# Computational notebook: a minibinder against a SpoVG family protein

Target, a SpoVG family protein from Clostridiaceae (possibly one domain of it): MCFIYAILYKNIKAYIRSGRILEISNIRISKSGSLLKDNPNNRILAYVAVTLDNSIRLDDIRIVNGDNGIFLGFPTRLRKNGSRKNVVYPISREARAAITNAVMSKYRGEDVSVTSLTK

Starting design, a minibinder: DEDDEDEIRNALNMVEFFMEQGNSLSEAARSVLESGQVEDRGWELAEQFANAGDSPEAVEEFIRLIEAA

Predicted complex (target, then binder):
Amino acid sequence: MCFIYAILYKNIKAYIRSGRILEISNIRISKSGSLLKDNPNNRILAYVAVTLDNSIRLDDIRIVNGDNGIFLGFPTRLRKNGSRKNVVYPISREARAAITNAVMSKYRGEDVSVTSLTK
Amino acid sequence: DEDDEDEIRNALNMVEFFMEQGNSLSEAARSVLESGQVEDRGWELAEQFANAGDSPEAVEEFIRLIEAA
């Protein structure tokens, strides 16, 4: 009993002090119908820009209709050897989910208030 | 190598994302390969799972990797 309670309390305090949930705001979506050059089976549905934690603007995100589901494409650049390098992308499960859920909720357009995308 | 770790995490998270949409592990991994969103070590990882035939062993390994990342 005491160990579980102490662990929960310690984790709650650490979360409050050090960890923050990534805030997604100011989502702009520009509809498109183009194909991905690297994979013509993948259709770009829209271009997206978002603001992270009211502090960082992330632009040139794509909503892609792929063969096995819709996904977000994050910006890449072409290397000199012809391969692609990711320029900016989420590296945690939580960040990817937060961005994806916020963008897709607004993209559907039917339930903006539920998404709490921003005020 | 720190770059390798981030590349692997990116690939794992994308495979997981496609699986959450109802795809099998190999289907998800193939979609990740076709996305143009993975490179180098992430590419190799996705290729491994795309070729693994959805065996229980592959799924178990994937879960282990996701939990470690």

All structures and outcomes here are computed: each effect is a structure prediction model's estimate of the interface, and none has been tested by experiment.

## Round 1: N13S and M14L

Two neighboring edits in the binder's helix 1, N13S and M14L, were made together, and predicted binding was greatly improved. In the starting design, the Asn13 side chain hydrogen-bonded to the backbone of the target's Ile91, while Met14 packed against the target's Arg96. Afterwards Ser13 hydrogen-bonded to Arg96 instead, and Leu14 kept the packing on that arginine. Elsewhere, binder Asp6 came to rest on target Tyr89, the backbone of binder Asn10 hydrogen-bonded to Arg96, and binder Ser31 settled against target Asn68. A small polar residue beside a compact greasy one probably suits the surface around Arg96, though the pair was never split, so neither edit can claim the gain. Both were carried forward.

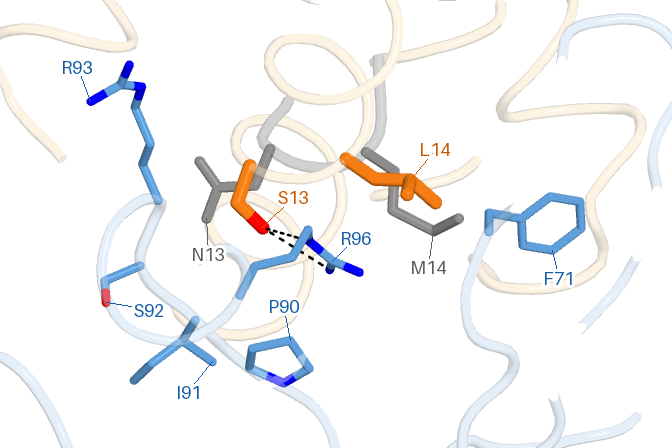
Close-up of N13S and M14L, with the old side chains gray, the new ones orange, and target residues Phe71, Pro90, Ile91, Ser92, Arg93 and Arg96 blue. These views use one predicted model apiece and draw its polar contacts as dashes; some don't hold up in repeat predictions, and the text doesn't count them.

## Round 2: D6E

D6E, near the start of helix 1, was predicted to destabilize the complex severely. In the best design so far, Asp6 packed against the target's Tyr89 and Ile91. With Glu6 the model no longer placed the binder with confidence, so there are no new contacts to read. The edit keeps the negative charge and only lengthens the side chain, which suggests that size matters here more than charge. The best design so far kept Asp6.

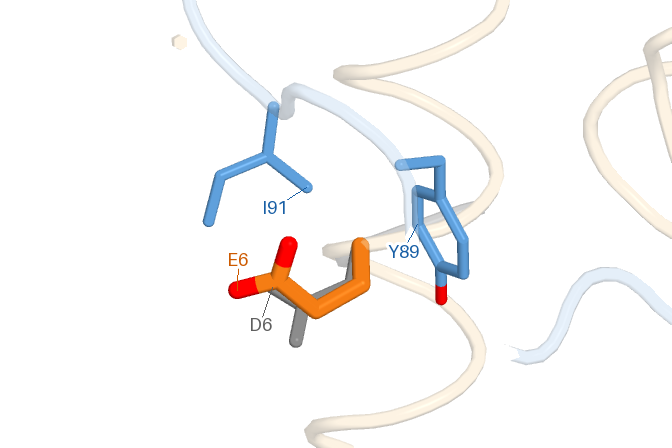
Close-up of D6E, with the variant laid onto the earlier design's pose, near target residues Tyr89 and Ile91.

## Round 3: E16D

E16D, in the middle of helix 1, left predicted binding essentially unchanged. Glu16 had packed on the target's Arg93 and formed a salt bridge with it. The shorter Asp16 still touched Arg93, but its salt bridge now went to target Lys13, and it gained packing and a hydrogen bond with target Tyr9. The whole pose shifted too: binder Glu20 also paired with Lys13, and binder Val59 reached target Tyr5. Since both residues are acidic and the target offers several basic partners here, one pairing may simply have replaced another. Glu16 stayed.

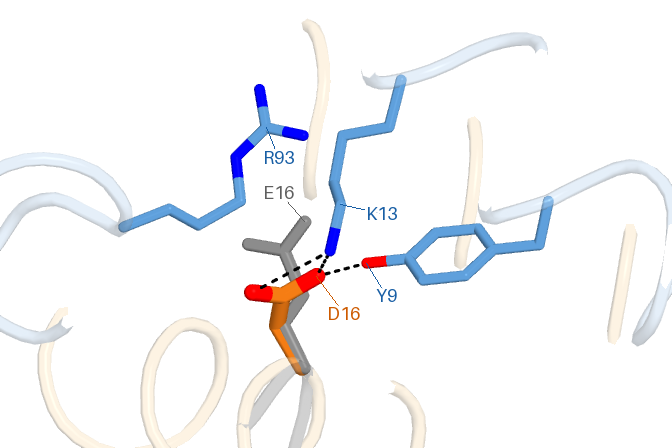
Close-up of E16D, with the old binder laid onto the new pose, near target residues Tyr9, Lys13 and Arg93.

## Round 4: R9P and L14I

R9P and L14I, both in helix 1, together brought a large predicted loss. Arg9 had packed on the target's Ile91 and hydrogen-bonded to its backbone through the side chain; Leu14 had packed on target Arg96. The model gave no dependable placement for the double variant. Proline is a poor fit inside a helix and cannot replace arginine's side-chain hydrogen bond, so R9P is the likelier culprit, but the round does not separate it from L14I. Neither was kept.

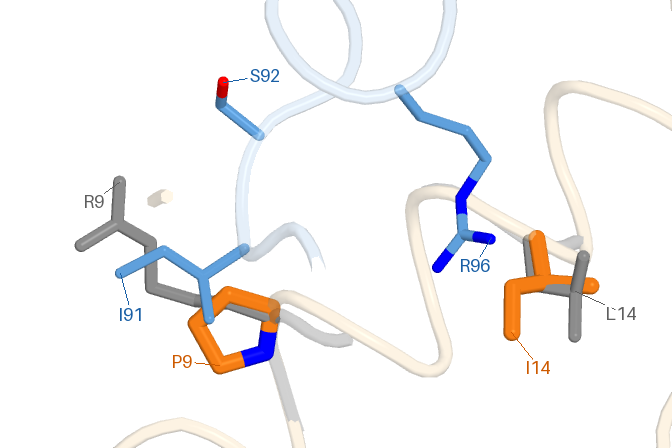
Close-up of R9P and L14I, with the variant laid onto the earlier design's pose, near target residues Ile91, Ser92 and Arg96.

## Round 5: S13D and D40M

S13D in helix 1 and D40M in a loop were tried together, and predicted binding was sharply reduced. Ser13 had hydrogen-bonded to the target's Arg96, and Asp40 had formed a salt bridge with target Arg79. The variant's pose was too uncertain to show what replaced them. Methionine has no charge, so D40M should give up the pairing with Arg79. Why an acid at position 13 would not help beside an arginine is unclear, and the two effects cannot be told apart. The best design so far was left as it was.

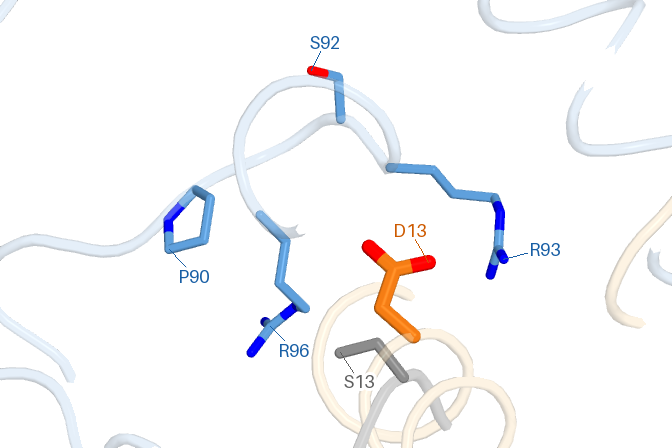
Close-up of S13D, near target residues Pro90, Ser92, Arg93 and Arg96.

## Round 6: R9F

This round returned to position 9 with R9F alone, and the edit was predicted to destabilize the complex strongly. Phe9 still packed on the target's Ile91 and added contacts with target Ser92 and Arg93. What vanished was arginine's side-chain hydrogen bond to the backbone of Ile91. Binder Glu16 also lost its packing on Arg93, and binder Gln37 its packing on target Phe71. More surface contact evidently did not compensate, perhaps because phenylalanine cannot make the polar link that arginine did. Arg9 remained in place.

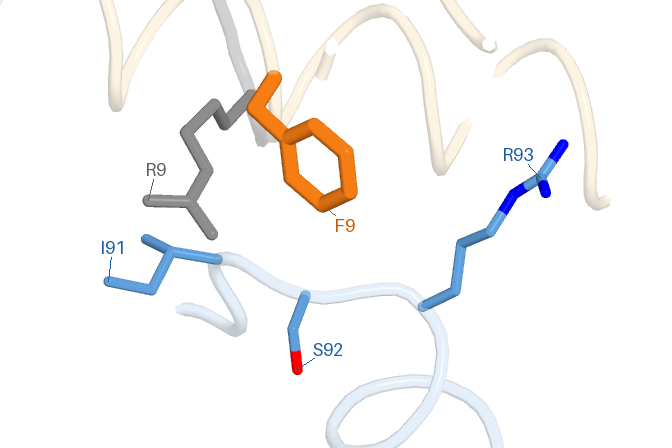
Close-up of R9F, near target residues Ile91, Ser92 and Arg93.

## Round 7: F17H

F17H, in helix 1, produced a large predicted gain. Phe17 had packed on the target's Phe71, Arg96 and Thr100. His17 gave up the last two but stayed against Phe71, and its side chain added a hydrogen bond to the backbone of target Ile70. Around it, binder Ser13 now packed on Arg96, while binder Phe18 and Asn23 both gained contacts with target Asn68. Some packing was lost as well, from binder Glu16, Ser31 and Gln37. Histidine is both aromatic and polar, so it can plausibly rest on a phenylalanine and still hydrogen-bond nearby. His17 was carried forward.

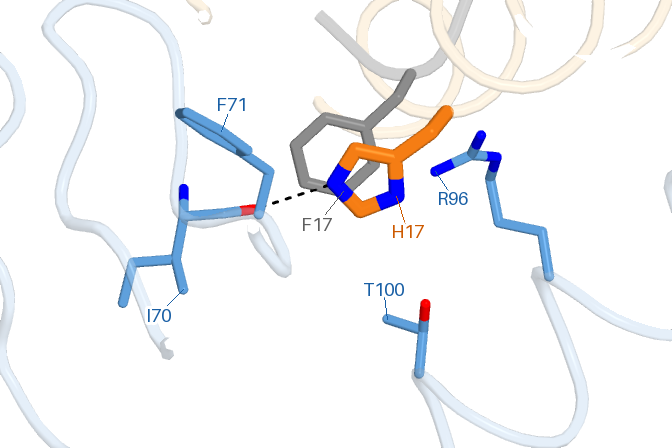
Close-up of F17H, near target residues Ile70, Phe71, Arg96 and Thr100.

## Round 8: S35D

S35D, in helix 2, caused a large drop in predicted binding. Ser35 had packed on the target's Phe71, and Asp35 did the same, so the direct contact was not lost. Binder Ser31 and Gln37 even picked up packing, on target Asn68 and Phe71 respectively. The one recorded loss was the salt bridge between binder Glu39 and target Arg79. A negative charge set against a greasy aromatic ring is probably unfavorable. Ser35 was retained.

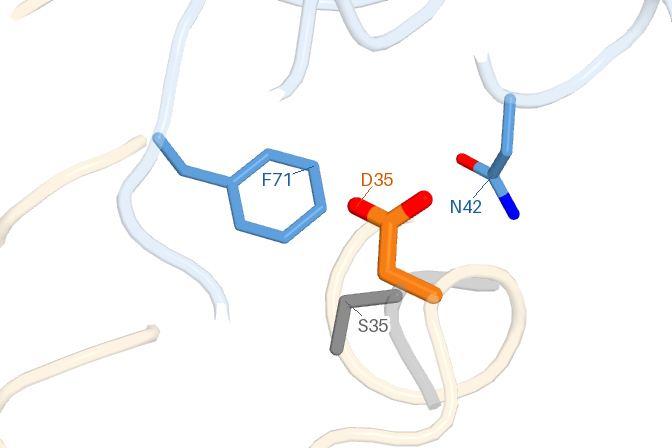
Close-up of S35D, near target residues Asn42 and Phe71.

## Round 9: S35I

At the same position, S35I also reduced predicted binding, though less severely than the aspartate had. Ile35 again packed on the target's Phe71. Binder Ser31 gained packing on target Asn68, but the hydrogen bond from the backbone of binder Asn10 to target Arg96 disappeared, as did binder Asn23's packing on Asn68. Isoleucine matches Phe71 in character, so polarity is not the obvious problem; its bulk may be. Serine, small and uncharged, stayed in the best design so far.

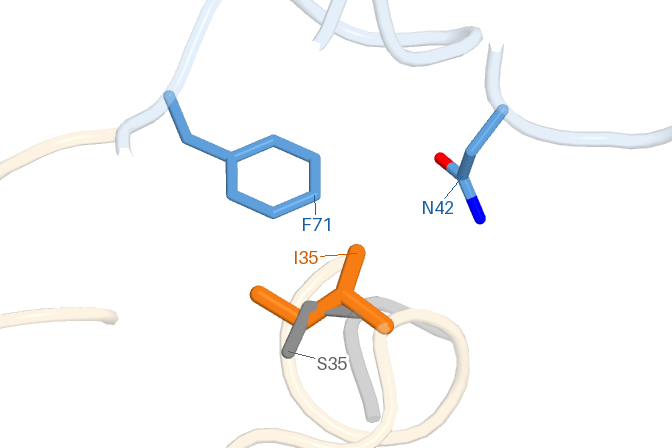
Close-up of S35I, near target residues Asn42 and Phe71.

## Round 10: D6E and L14R

D6E came back, this time with L14R, also in helix 1, and the pair brought another large predicted loss. Asp6 had packed on the target's Ile91 and Leu14 on target Arg96. Once more the model could not settle on a pose. D6E had already been damaging by itself in an earlier background, so it may account for much of this result. L14R would also put a positive charge beside Arg96, which is unlikely to help, but its own share is unknown. Both edits were dropped.

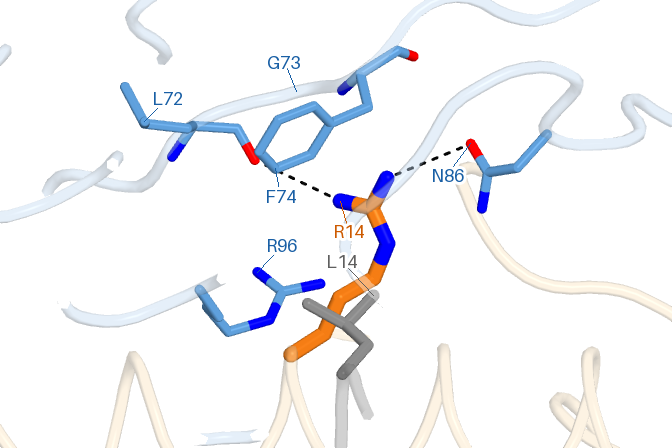
Close-up of L14R, near target residues Leu72, Gly73, Phe74, Asn86 and Arg96.

## Round 11: E27D and E67D

E27D in helix 2 and E67D in helix 4 made no real difference to the predicted binding. Residue 27 only grazed the target's Asn68, before and after. Glu67 had lightly touched target Tyr9, whereas Asp67 formed a salt bridge with target Arg93. That new pairing brought no visible benefit, perhaps because it lies at the margin of the interface. The best design so far kept both glutamates.

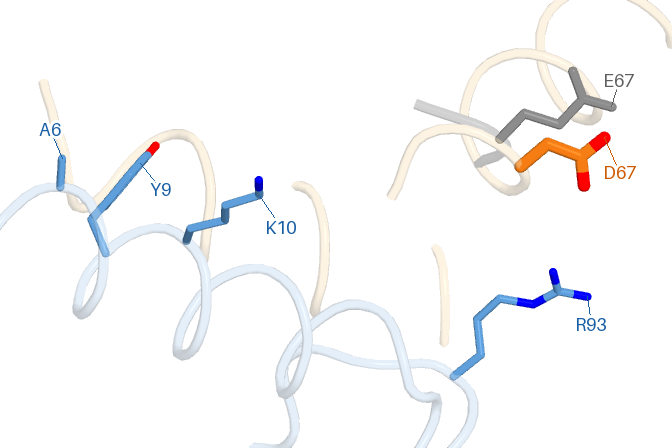
Close-up of E67D, near target residues Ala6, Tyr9, Lys10 and Arg93.

## Round 12: A68S and A69S

A68S and A69S, at the binder's C-terminal end, left the prediction about where it was. Residue 68 had no lasting contact with the target in either form. Residue 69 moved from a faint touch on target Arg17 to an equally faint one on target Arg93. With so little contact at stake, a small change in polarity had little to act on. Both alanines stayed.

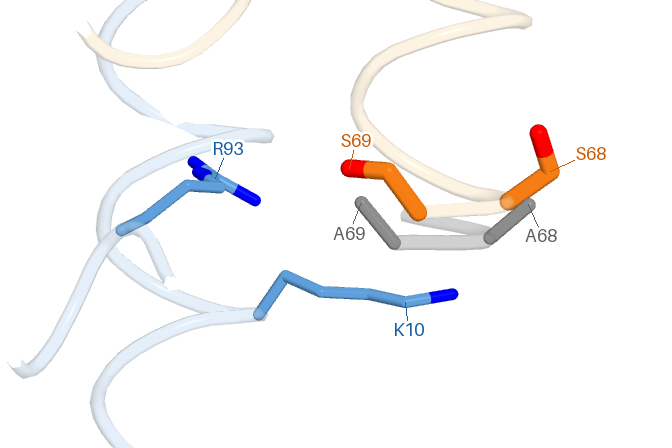
Close-up of A68S and A69S, near target residues Lys10 and Arg93.

## Round 13: F18R and I66V

F18R in helix 1 and I66V in helix 4 were together predicted to destabilize the complex badly. Phe18 had packed on the target's Asn68 and Phe71, and Ile66 on target Arg93. No reliable pose came out for the variant. Replacing an aromatic ring with a charged chain beside Phe71 is the more drastic change, whereas I66V only trims a greasy side chain. That makes F18R the stronger suspect, not a proven cause. Neither edit went forward.

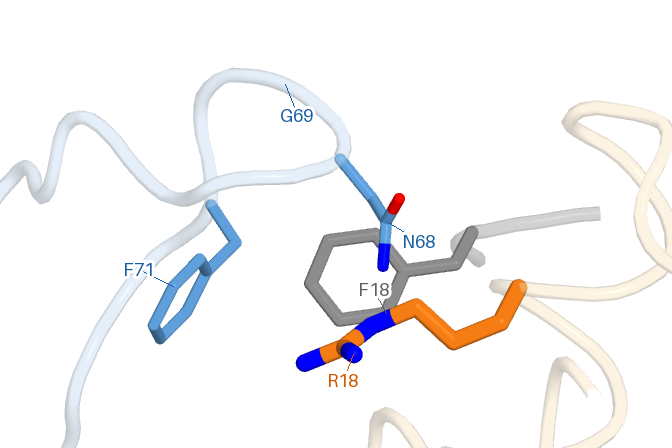
Close-up of F18R, near target residues Asn68, Gly69 and Phe71.

## Round 14: S31L and E67K

S31L in helix 2 and E67K in helix 4 greatly reduced predicted binding. Ser31 had hydrogen-bonded to the target's Asn68; Leu31 could only pack on it. Nearby, binder Phe18 and Asn23 lost their packing on Asn68, and binder Glu39 lost its salt bridge with target Arg79. Lys67 had no steady contact, where Glu67 had lightly touched Tyr9. Leucine cannot replace serine's side-chain hydrogen bond, which may explain part of the loss, but a contribution from the reversed charge at 67 cannot be excluded. Ser31 and Glu67 were kept.

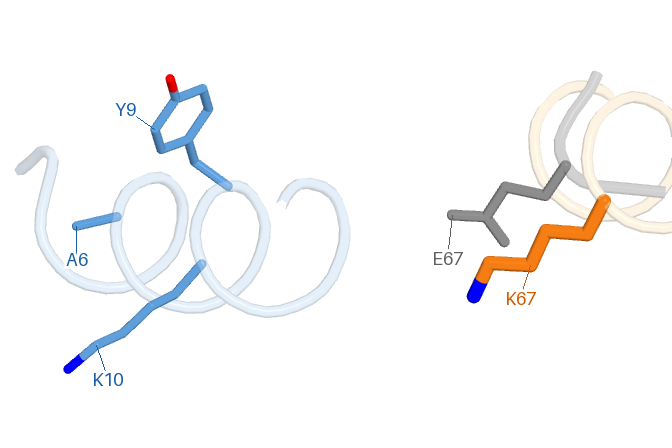
Close-up of E67K, near target residues Ala6, Tyr9 and Lys10.

## Round 15: A68S

A68S was now tried by itself, and predicted binding held steady. Neither alanine nor serine at this helix 4 position made lasting contact with the target. Binder Glu16 regained packing on target Arg93, with no clear effect on the outcome. The position seems to lie outside the working interface. Ala68 stayed.

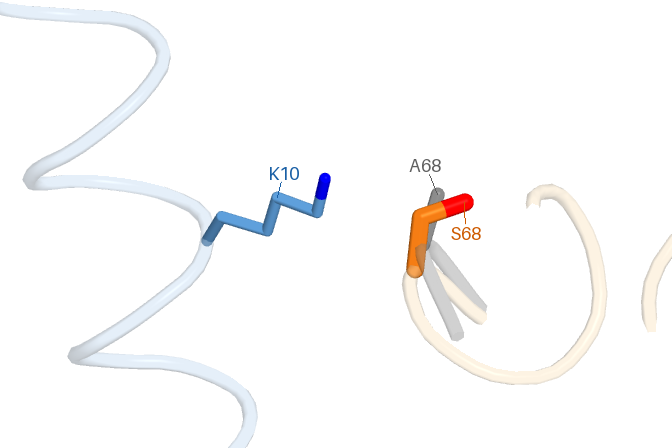
Close-up of A68S, with the old binder laid onto the new pose, near target residue Lys10.

## Round 16: E47Q and E67N

E47Q in helix 3 and E67N in helix 4 were predicted to have almost no effect. Residue 47 had no steady target contact in either form. At 67, glutamate's light touch on the target's Tyr9 gave way to asparagine's light touch on target Arg93. Each edit removed a negative charge, but neither site was firmly engaged, which fits the flat result. The glutamates remained.

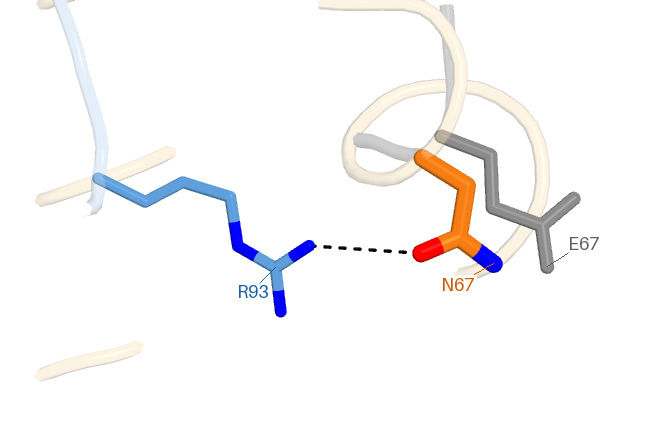
Close-up of E67N, with the old binder laid onto the new pose, near target residue Arg93.

## Round 17: E7Q

E7Q, in helix 1, gave a plain predicted gain. Neither Glu7 nor Gln7 made steady contact with the target, and no other contact changed in a way that accounts for the improvement. The edit swaps a negative charge for a neutral polar group of similar size, but the contacts do not show why that helped. Gln7 was carried forward.

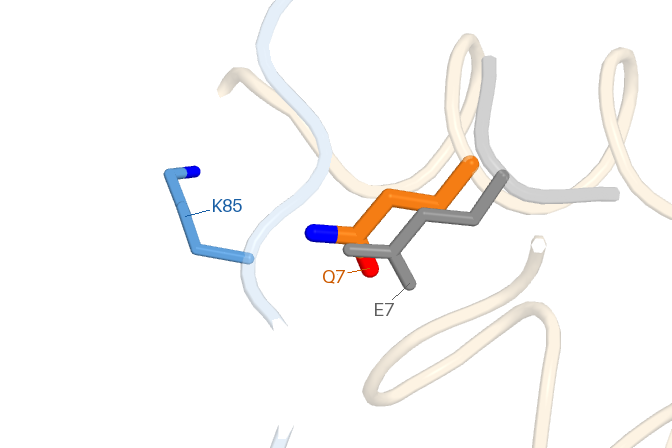
Close-up of E7Q, near target residue Lys85.

## The final design

The overall best design carries E7Q, N13S, M14L and F17H, and its predicted binding is far better than that of the starting design.

Final design: DEDDEDQIRNALSLVEHFMEQGNSLSEAARSVLESGQVEDRGWELAEQFANAGDSPEAVEEFIRLIEAA

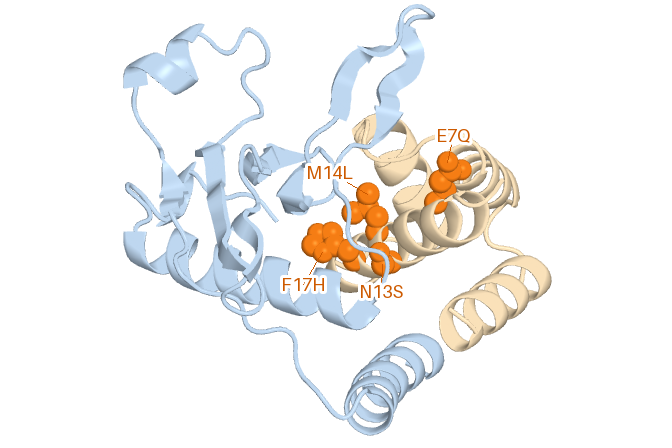
The whole final complex, with the target pale blue, the binder pale orange, and the side chains that differ from the start shown as orange spheres.

## What this target wants from a binder

The predictions favor a first helix that combines polar anchors with compact packing. Arg9 should stay: its side chain reaches the backbone of the target's Ile91, and phenylalanine alone was costly there. Asp6 also looks demanding, since even glutamate was harmful. Serine at 13 and leucine at 14 came in as a successful pair beside target Arg96; the later alternatives at both sites were tested only alongside other edits, so their individual costs remain open. At 16, either acid served the basic surface near Arg93.

Around target Phe71, the predictions favor histidine at 17, which joins aromatic packing to a hydrogen bond with Ile70's backbone. Phenylalanine at 18 and serine at 31 are sensible to keep, though their replacements were tested only in pairs. Position 35 wants something small and uncharged: both aspartate and isoleucine did worse than serine. In the loop after helix 2, acidic Glu39 faces target Arg79 and Lys85 and is worth preserving, although it was never edited itself.

Positions 67 and 68 tolerated mild changes, so they offer little leverage; lysine at 67 appeared only in a losing pair. Gln7 is a reminder that a predicted gain can come without a visible contact to explain it. The main things to avoid are losing the polar link at 9, lengthening Asp6, and placing charge or bulk at 35.